# Fitting a minibinder to a bacterial four-helix bundle

The target is a bacterial four-helix bundle protein, and its largely helical binding site mixes aromatic and small nonpolar side chains with polar and charged ones. A binder must cover the oily patches without stranding polar groups away from water. The starting point is a 69-residue minibinder.

Target sequence: MRSHKDLVVWQKSIDMVSEIYRLTKSYPEDQKFGLVSQMQRASVSIPANIAEGYGRHATKEYSYFLRIALGSLAELDALITISRKLSYLPVEECSKLEAQLGTIGKMFYALHKRIH

Starting binder: MSLFEKFTPEQRRELEETYRKFDEAYKKLMEMYSRKGSVSREELFAQAREVERLLRERDEAYRKAAASQ

A model of the two together, with the target as the first chain:
Amino acid sequence: MRSHKDLVVWQKSIDMVSEIYRLTKSYPEDQKFGLVSQMQRASVSIPANIAEGYGRHATKEYSYFLRIALGSLAELDALITISRKLSYLPVEECSKLEAQLGTIGKMFYALHKRIH
Amino acid sequence: MSLFEKFTPEQRRELEETYRKFDEAYKKLMEMYSRKGSVSREELFAQAREVERLLRERDEAYRKAAASQ
């Protein structure tokens, strides 16, 4: 159960990290240590916590890391919304990221539901 | 003047080093990911954890420098 599906969601999360890194390069320089840093951190936290949970035998430990990853997904969604309102991201890029978040989120809920 | 420009030269060097380390680890992760099937799952996951660790170090270094202002 915790092998192929975890890898697929991890791969999709890595794709999102790549997009966040690329898109935040064009943000204003004064956001380098603010919004850019926050978005990069939230995005990287998702696949990192999938990886932490992957090797765990105990369901409680696995569930703990999935919850952290899910919280980071929610944080990233909020930061994307902020980026759109500040006009740092075009609406088209925000829509693509939101679709990616939605896909990853559905996969997380499916994984979480299986272990509870 | 940006907050970064107010940091001492030593603070700026430390902060820039943490950014360099993160950027290098991130590029390594992306390179490993692009070589699907050539890199084990365990190696990919270990590198992803290292990238997160370095990002936390980068974020913390900034907070410490900013707090000293």

Every structure here, and every verdict on whether binding rises, falls or holds steady, comes from computation rather than measurement. Each mutant is built from and compared with the template, meaning the best design so far. Edits carry forward only when a mutant becomes the template.

## 1. L55Y

The starting binder has no reliable pose, so its contacts are unknown. What happens when its L55, in helix 2, becomes tyrosine?

Prediction: The mutant is inferior by the score. Its placement is also uncertain, so contacts cannot explain why.

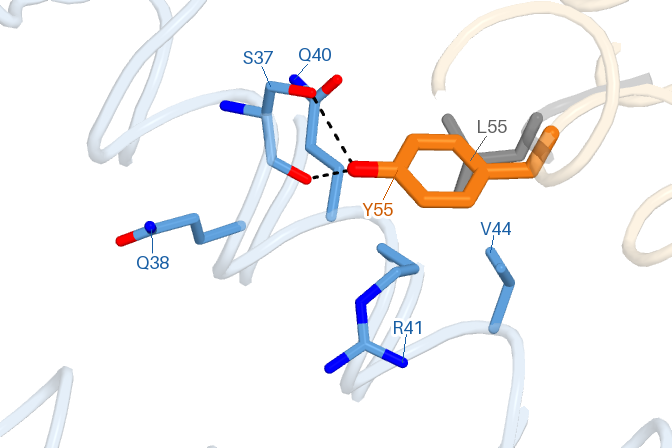
L55Y near target Q40, R41 and V44, with the old side chain gray, the new one orange and target residues blue. Here and below, any dashes link polar atoms that lie close in one sampled model; only those that persist from model to model count as bonds in the text.

## 2. D23L

Binder D23, in helix 1, likewise has no established partners. How does trading its charge for leucine fare?

Prediction: The edit is predicted to diminish binding. Again there is no dependable pose to interpret.

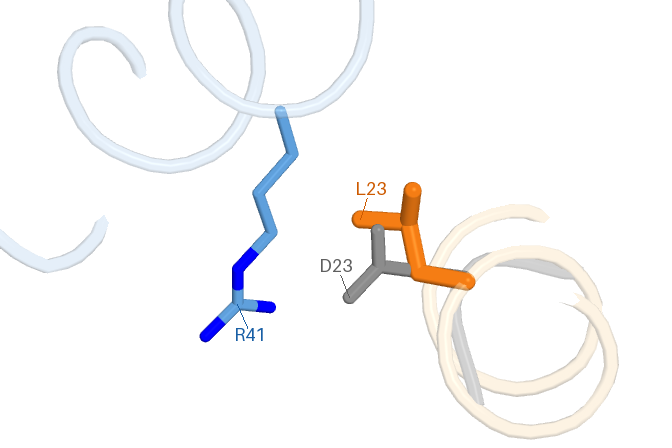
D23L near target R41, with the old binder overlaid on the new pose.

## 3. E52L

What if leucine instead replaces binder E52, an acid in helix 2 whose contacts are also undefined?

Prediction: The score is essentially unchanged, and the template stays. L52 rests against target V44, S45 and A48, a plausible home for leucine that brings no clear gain.

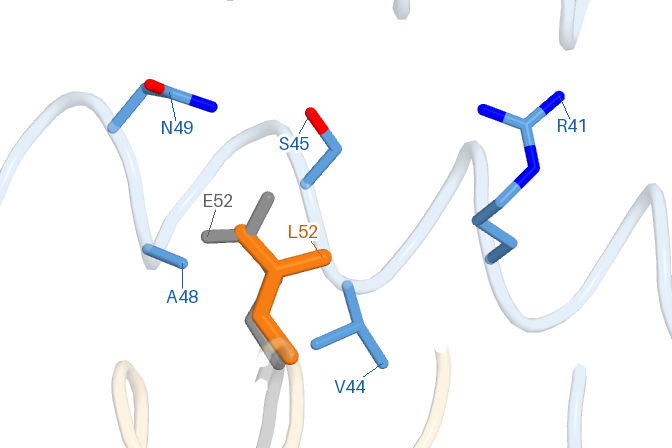
E52L beside target V44, S45 and A48.

## 4. R49L

Binder R49 is a long, charged residue in helix 2, with no reliable contacts. What does leucine do here?

Prediction: This mutant is far superior by the score and becomes the template. The binder now has a defined pose, with L49 against target A48, A51 and E52. Leucine probably suits the shallow nonpolar patch formed by the two alanines.

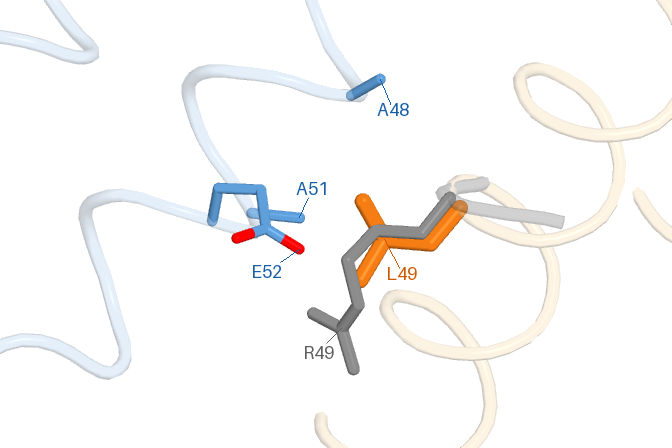
R49L beside target A48, A51 and E52.

## 5. F22K/Y26F/Y33W

In binder helix 1, F22 touches target Y21, while Y26 touches target V17 and Y21. Binder Y33 covers target W10, Q11 and I14, hydrogen-bonding to D15 and the Q11 backbone. What follows from changing all three aromatics?

Prediction: Binding is predicted to diminish sharply, and the pose becomes uncertain. Removing a ring and two hydroxyls could cost packing and hydrogen bonds, but no edit is isolated here.

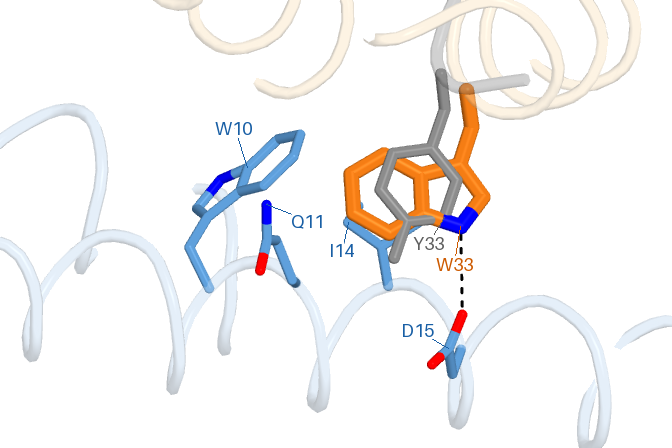
Y33W beside target W10, Q11, I14 and D15.

## 6. L15F/M30L/R41I

Binder L15 and M30, in helix 1, contact target F33 and I14 respectively. Binder R41, in helix 2, lies against target L7 and Y54 and hydrogen-bonds to the latter. How do three nonpolar replacements fare?

Prediction: By the score, the mutant is far inferior. It cannot be placed reliably, leaving the responsible edit unknown.

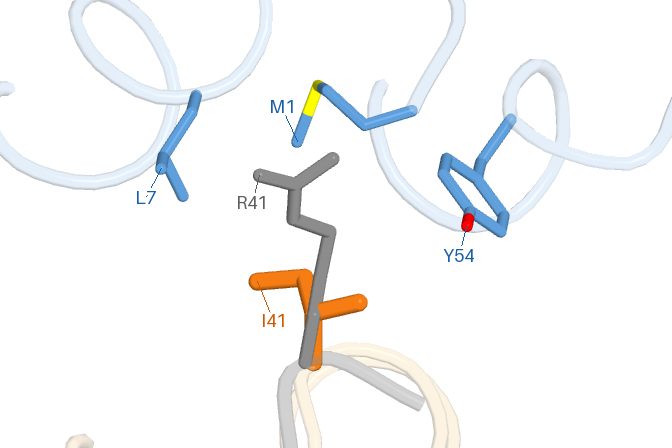
R41I near target M1, L7 and Y54.

## 7. Y26F

Binder Y26 leans from helix 1 onto target V17 and Y21. What is the effect of removing only its hydroxyl?

Prediction: This is predicted to diminish binding greatly. F26 keeps both partners, while binder L29 gains target W10 and binder L55 loses target Q40. The hydroxyl seems to matter, though the local contacts do not show why. This edit may also account for much of the loss in mutant 5.

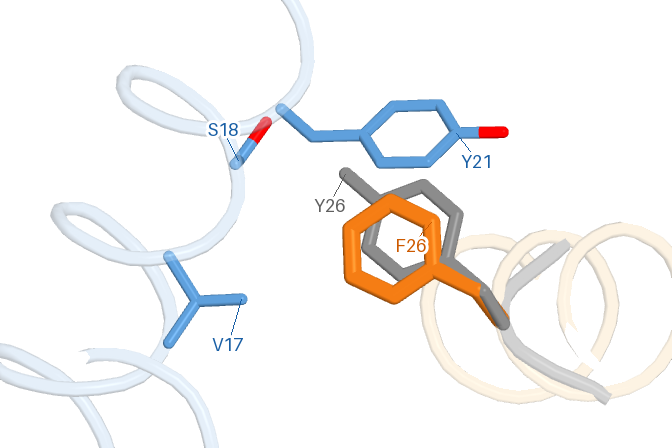
Y26F beside target V17, S18 and Y21.

## 8. F45V

Binder F45, in helix 2, sits among target W10, A51 and Y54. How does valine compare?

Prediction: Valine is far inferior by the score, and no trustworthy pose remains. It is probably too short to span the two target aromatics, and its branching is less favorable in a helix.

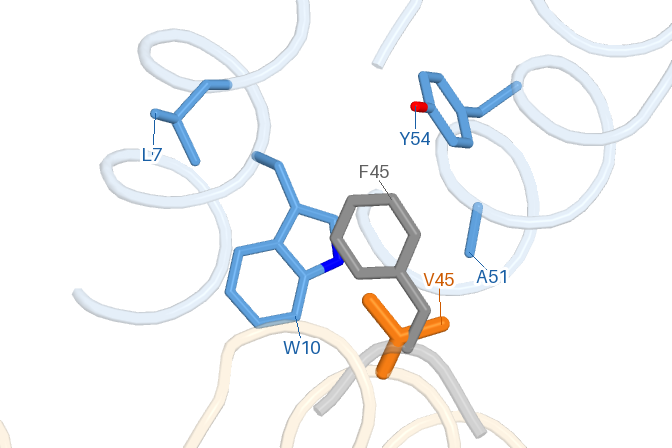
F45V among target L7, W10, A51 and Y54.

## 9. L49F

From helix 2, binder L49 covers target A48, A51 and E52. What happens with an aromatic ring in its place?

Prediction: Modelled binding diminishes steeply, and the binder has no settled placement. The rigid ring may be too bulky where the helices approach each other.

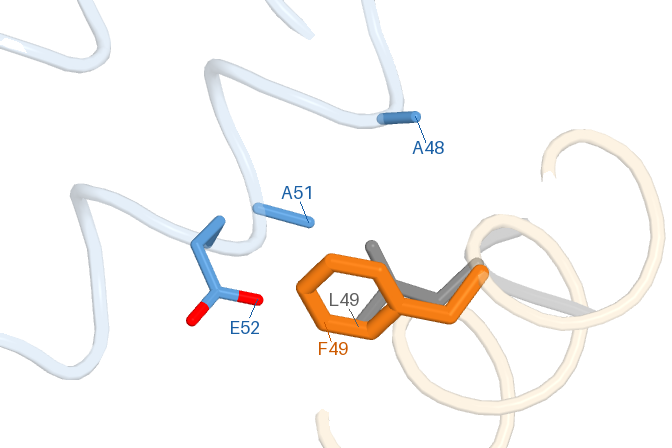
L49F beside target A48, A51 and E52.

## 10. F22A

Binder F22, in helix 1, touches target Y21. What comes of trimming it to alanine?

Prediction: The edit is predicted to boost binding and joins R49L in the template. A22 makes no lasting contact, but binder Y19 gains a hydrogen bond to target S37, and binder E52 packs and hydrogen-bonds with target S45. Binder D23 loses its bond to target Y21, and binder Y33 releases target Q11. Removing the ring may let the helices settle more favorably.

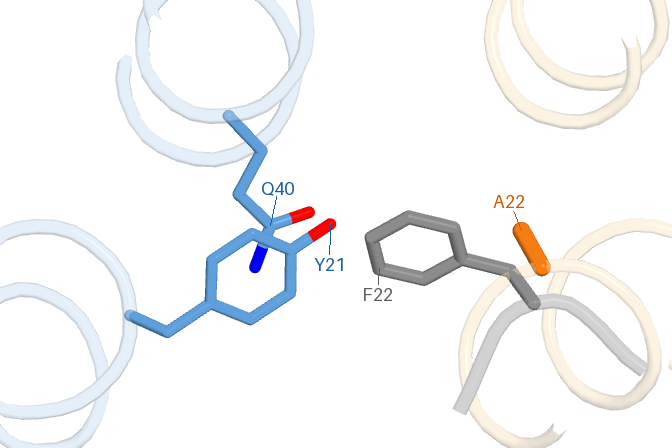
F22A near target Y21 and Q40.

## 11. F7L/F45I/E52T

Binder loop residue F7 touches target F33. In helix 2, F45 meets target W10, A51 and Y54, while binder E52 contacts target S45 and A48 and hydrogen-bonds to S45 and N49. What do three smaller side chains do?

Prediction: The result is far inferior by the score, with no dependable pose. Losing the F45 ring is a plausible cause, given mutant 8, but the other edits may contribute.

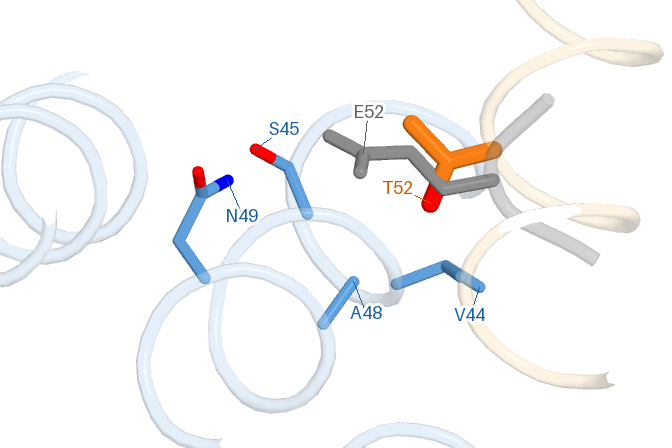
E52T beside target V44, S45, A48 and N49.

## 12. R41E

Binder R41, in helix 2, contacts target L7 and Y54, with a hydrogen bond to Y54. What does reversing its charge do?

Prediction: Computed binding holds about steady, so the template stays. E41 keeps only target L7, and binder Y33 regains its bond to the target Q11 backbone. The link to target Y54 appears dispensable here.

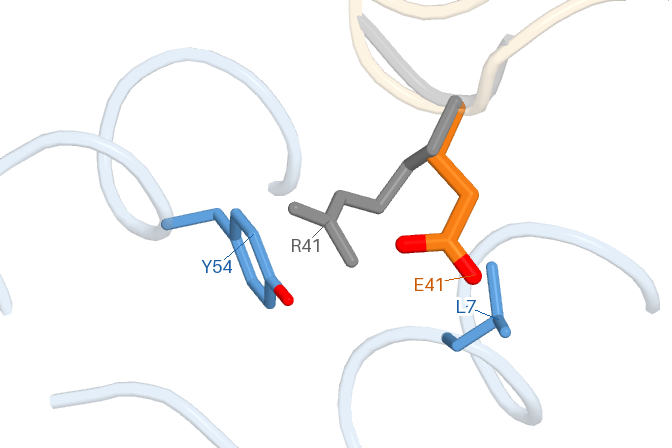
R41E near target L7 and Y54.

## 13. R58L

Binder R58, in helix 2, rests on target S37 and hydrogen-bonds to its backbone and to target Q40. How does leucine fare there?

Prediction: It is expected to diminish binding greatly. L58 touches target F33 and S37 but cannot form those bonds, which probably explains the loss. Binder Y19 also loses its bond to target S37. Binder L15 gains target F33, and binder E16 pairs with target K32 while nearing the like-charged target E29.

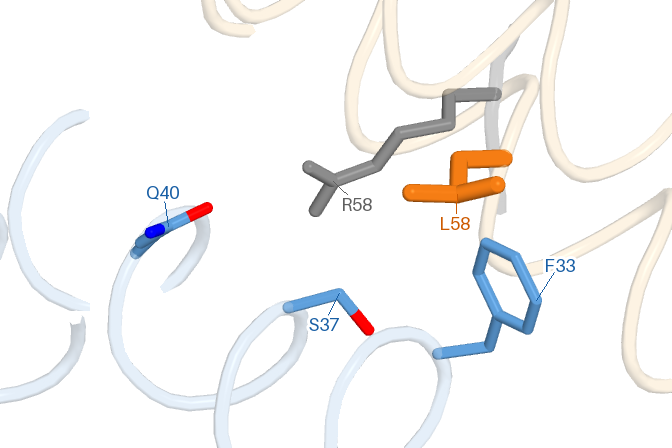
R58L beside target F33, S37 and Q40.

## 14. L3M/A48G/D59F

Binder loop residue L3 contacts target D30 and F33. In helix 2, binder A48 grazes target W10, V44 and A48, and binder D59 forms a salt bridge with target R41. What is the combined effect of replacing them?

Prediction: The score rates this mutant far inferior. M3 has no stable contact, G48 only brushes target V44 and A48, and F59 lies on target G34 and Q38. Binder Y19, R41 and E52 lose hydrogen bonds, although binder E16 pairs with target K32. The missing D59 salt bridge and a helix-loosening glycine are both possible causes.

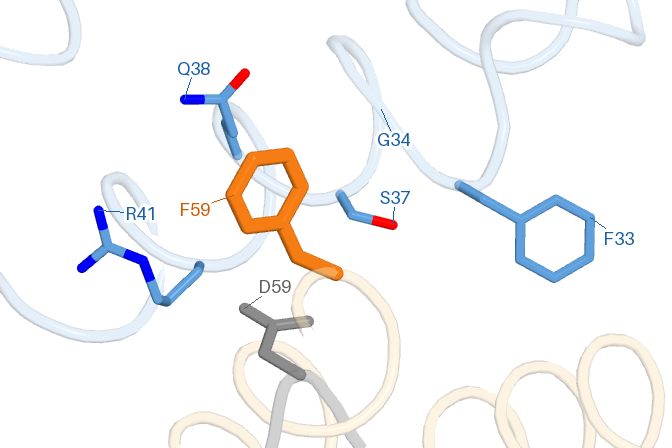
D59F near target G34, Q38 and R41.

## 15. L15V/Y33D/L44R

In helix 1, binder L15 now lacks a steady partner, while Y33 covers target W10 and I14 and hydrogen-bonds to D15. Binder L44, in helix 2, touches target W10. What do a valine and two new charges bring?

Prediction: Together they are predicted to boost binding, and all three enter the template. V15 reaches target F33. D33 touches target I14, R44 lies on target W10, and both hydrogen-bond to target Q11. These bonds may outweigh placing D33 near the negative target D15, though no single edit can be credited. Elsewhere, binder L29 takes over target I14, binder M30 shifts to target S18, and binder R41 loses its bond to target Y54.

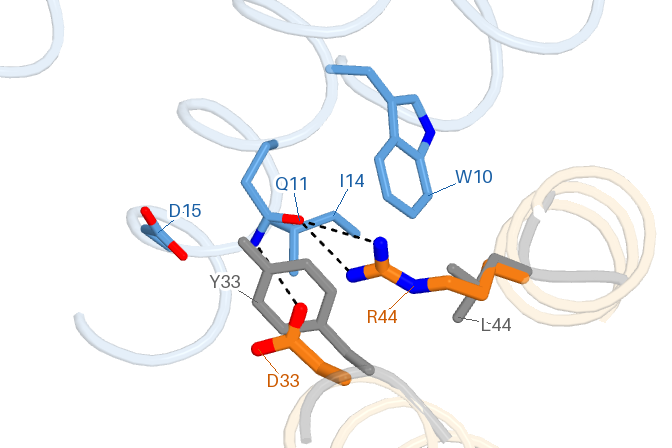
Y33D/L44R beside target W10, Q11, I14 and D15.

## 16. R44I

Binder R44, in helix 2, lies along target W10 and hydrogen-bonds to target Q11. What changes with isoleucine?

Prediction: The two are comparable by the score, and the template keeps R44. I44 retains target W10 without the hydrogen bond, suggesting that packing is enough at this position.

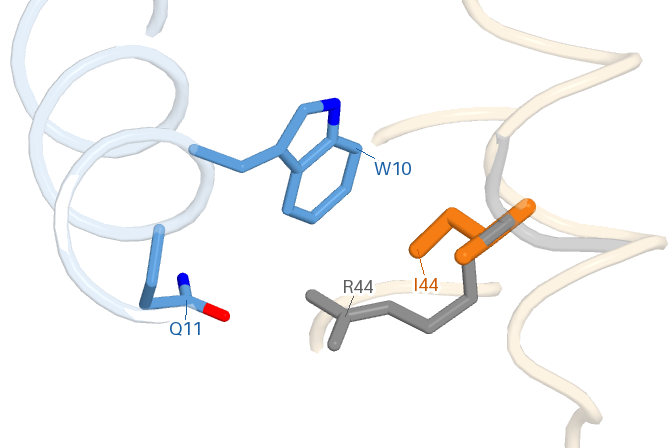
R44I beside target W10 and Q11.

## 17. R41Q

Binder R41 still touches target L7 and Y54 from helix 2. How does neutral glutamine compare?

Prediction: Modelled binding is about the same, leaving the template in place. Q41 contacts target L7 and W10. As in mutant 12, positive charge seems unnecessary here.

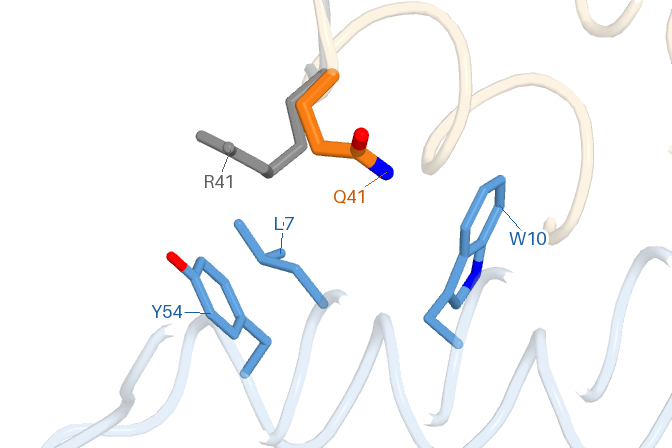
R41Q near target L7, W10 and Y54.

## 18. R58K

In helix 2, binder R58 touches target S37 and bonds to its backbone and to target Q40. What happens when lysine carries the charge instead?

Prediction: Lysine is far inferior by the score. K58 and binder D59 each hydrogen-bond to target S37, but arginine's bonds to the backbone and Q40 are gone. Together with R58L, this suggests that the site needs arginine's branched array of hydrogen-bond donors, beyond charge alone.

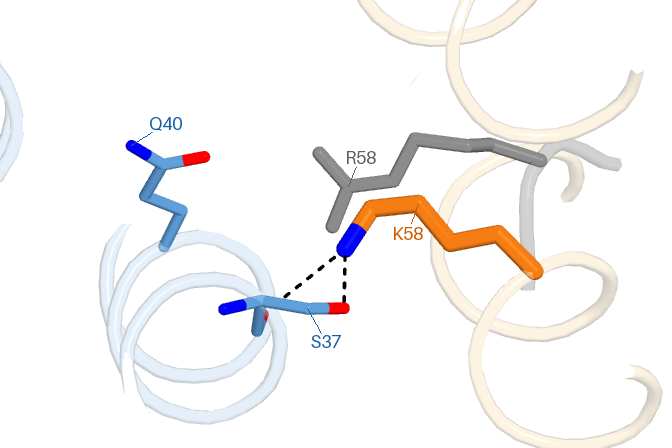
R58K beside target S37 and Q40.

## 19. L49R/V51L/E52L

Along helix 2, binder L49 touches target A48 and E52, binder V51 touches target V44, and binder E52 touches target S45 and A48. What comes of restoring the original arginine alongside two leucines?

Prediction: The score is roughly level, so the template is retained. R49 contacts target A48, A51 and E52, forming a salt bridge with the last, and both leucines keep their predecessors' partners. Binder Y19 switches its bond from target S37 to the K32 backbone. At target S37, binder D59 gains a bond while binder R58 loses its backbone bond.

Arginine is thus tolerated at position 49 in this setting, despite mutant 4. The new leucines or the edits adopted since then may help hold it in place.

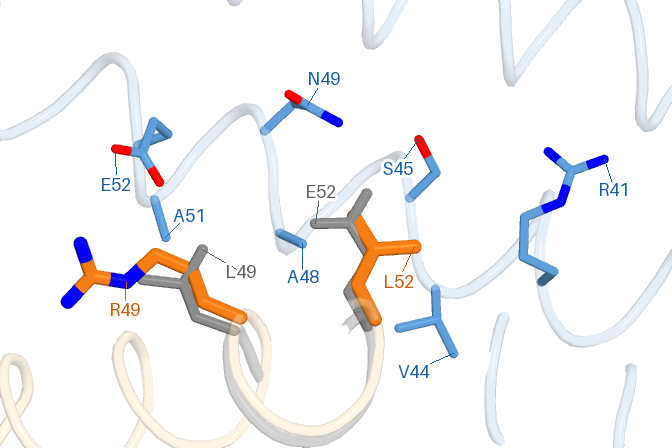
L49R/E52L beside target S45, A48, A51 and E52.

## The final design

The best design is mutant 15, which carries L15V/F22A/Y33D/L44R/R49L. It is far superior to the start by the score, and its interface is predicted with confidence.

Final binder: MSLFEKFTPEQRREVEETYRKADEAYKKLMEMDSRKGSVSREERFAQALEVERLLRERDEAYRKAAASQ

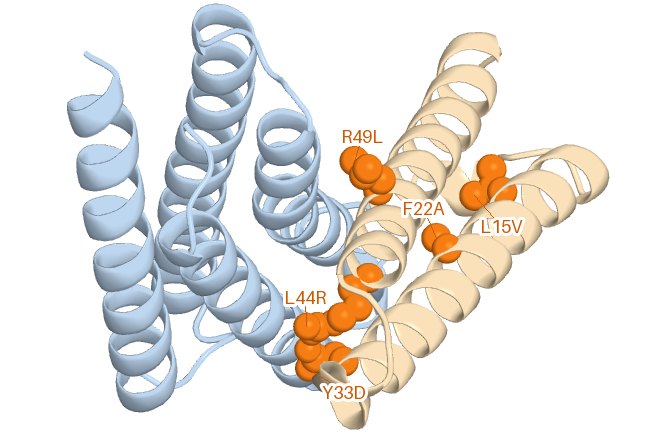
The final complex, with the target pale blue, the binder pale orange and side chains that differ from the start as orange spheres.

## What this target wants from a binder

The predictions favor a largely nonpolar face on binder helix 2. It places phenylalanine at 45 among target L7, W10, A51 and Y54, leucine at 49 over target A48 and E52, and binder V51 and L55 on target V44. Further along, they favor arginine at 58, bonded to target Q40 and the S37 backbone. Beside it, binder D59 pairs with target R41, although its contribution is not isolated.

In helix 1, tyrosine is preferred at 26, against target V17 and Y21, and alanine is preferred to phenylalanine at 22. Binder F4, V15, Y19 and Y62 gather around target F33. Binder V15, D33 and R44 are favored as a set, yet isoleucine serves about as well at 44. Position 41 accepts positive, negative or neutral polar side chains.

The predictions argue against shrinking binder F45, putting phenylalanine at 49, removing the Y26 hydroxyl, or replacing R58 with leucine or lysine. Even conservative swaps at positions 26 and 58 carry large predicted costs.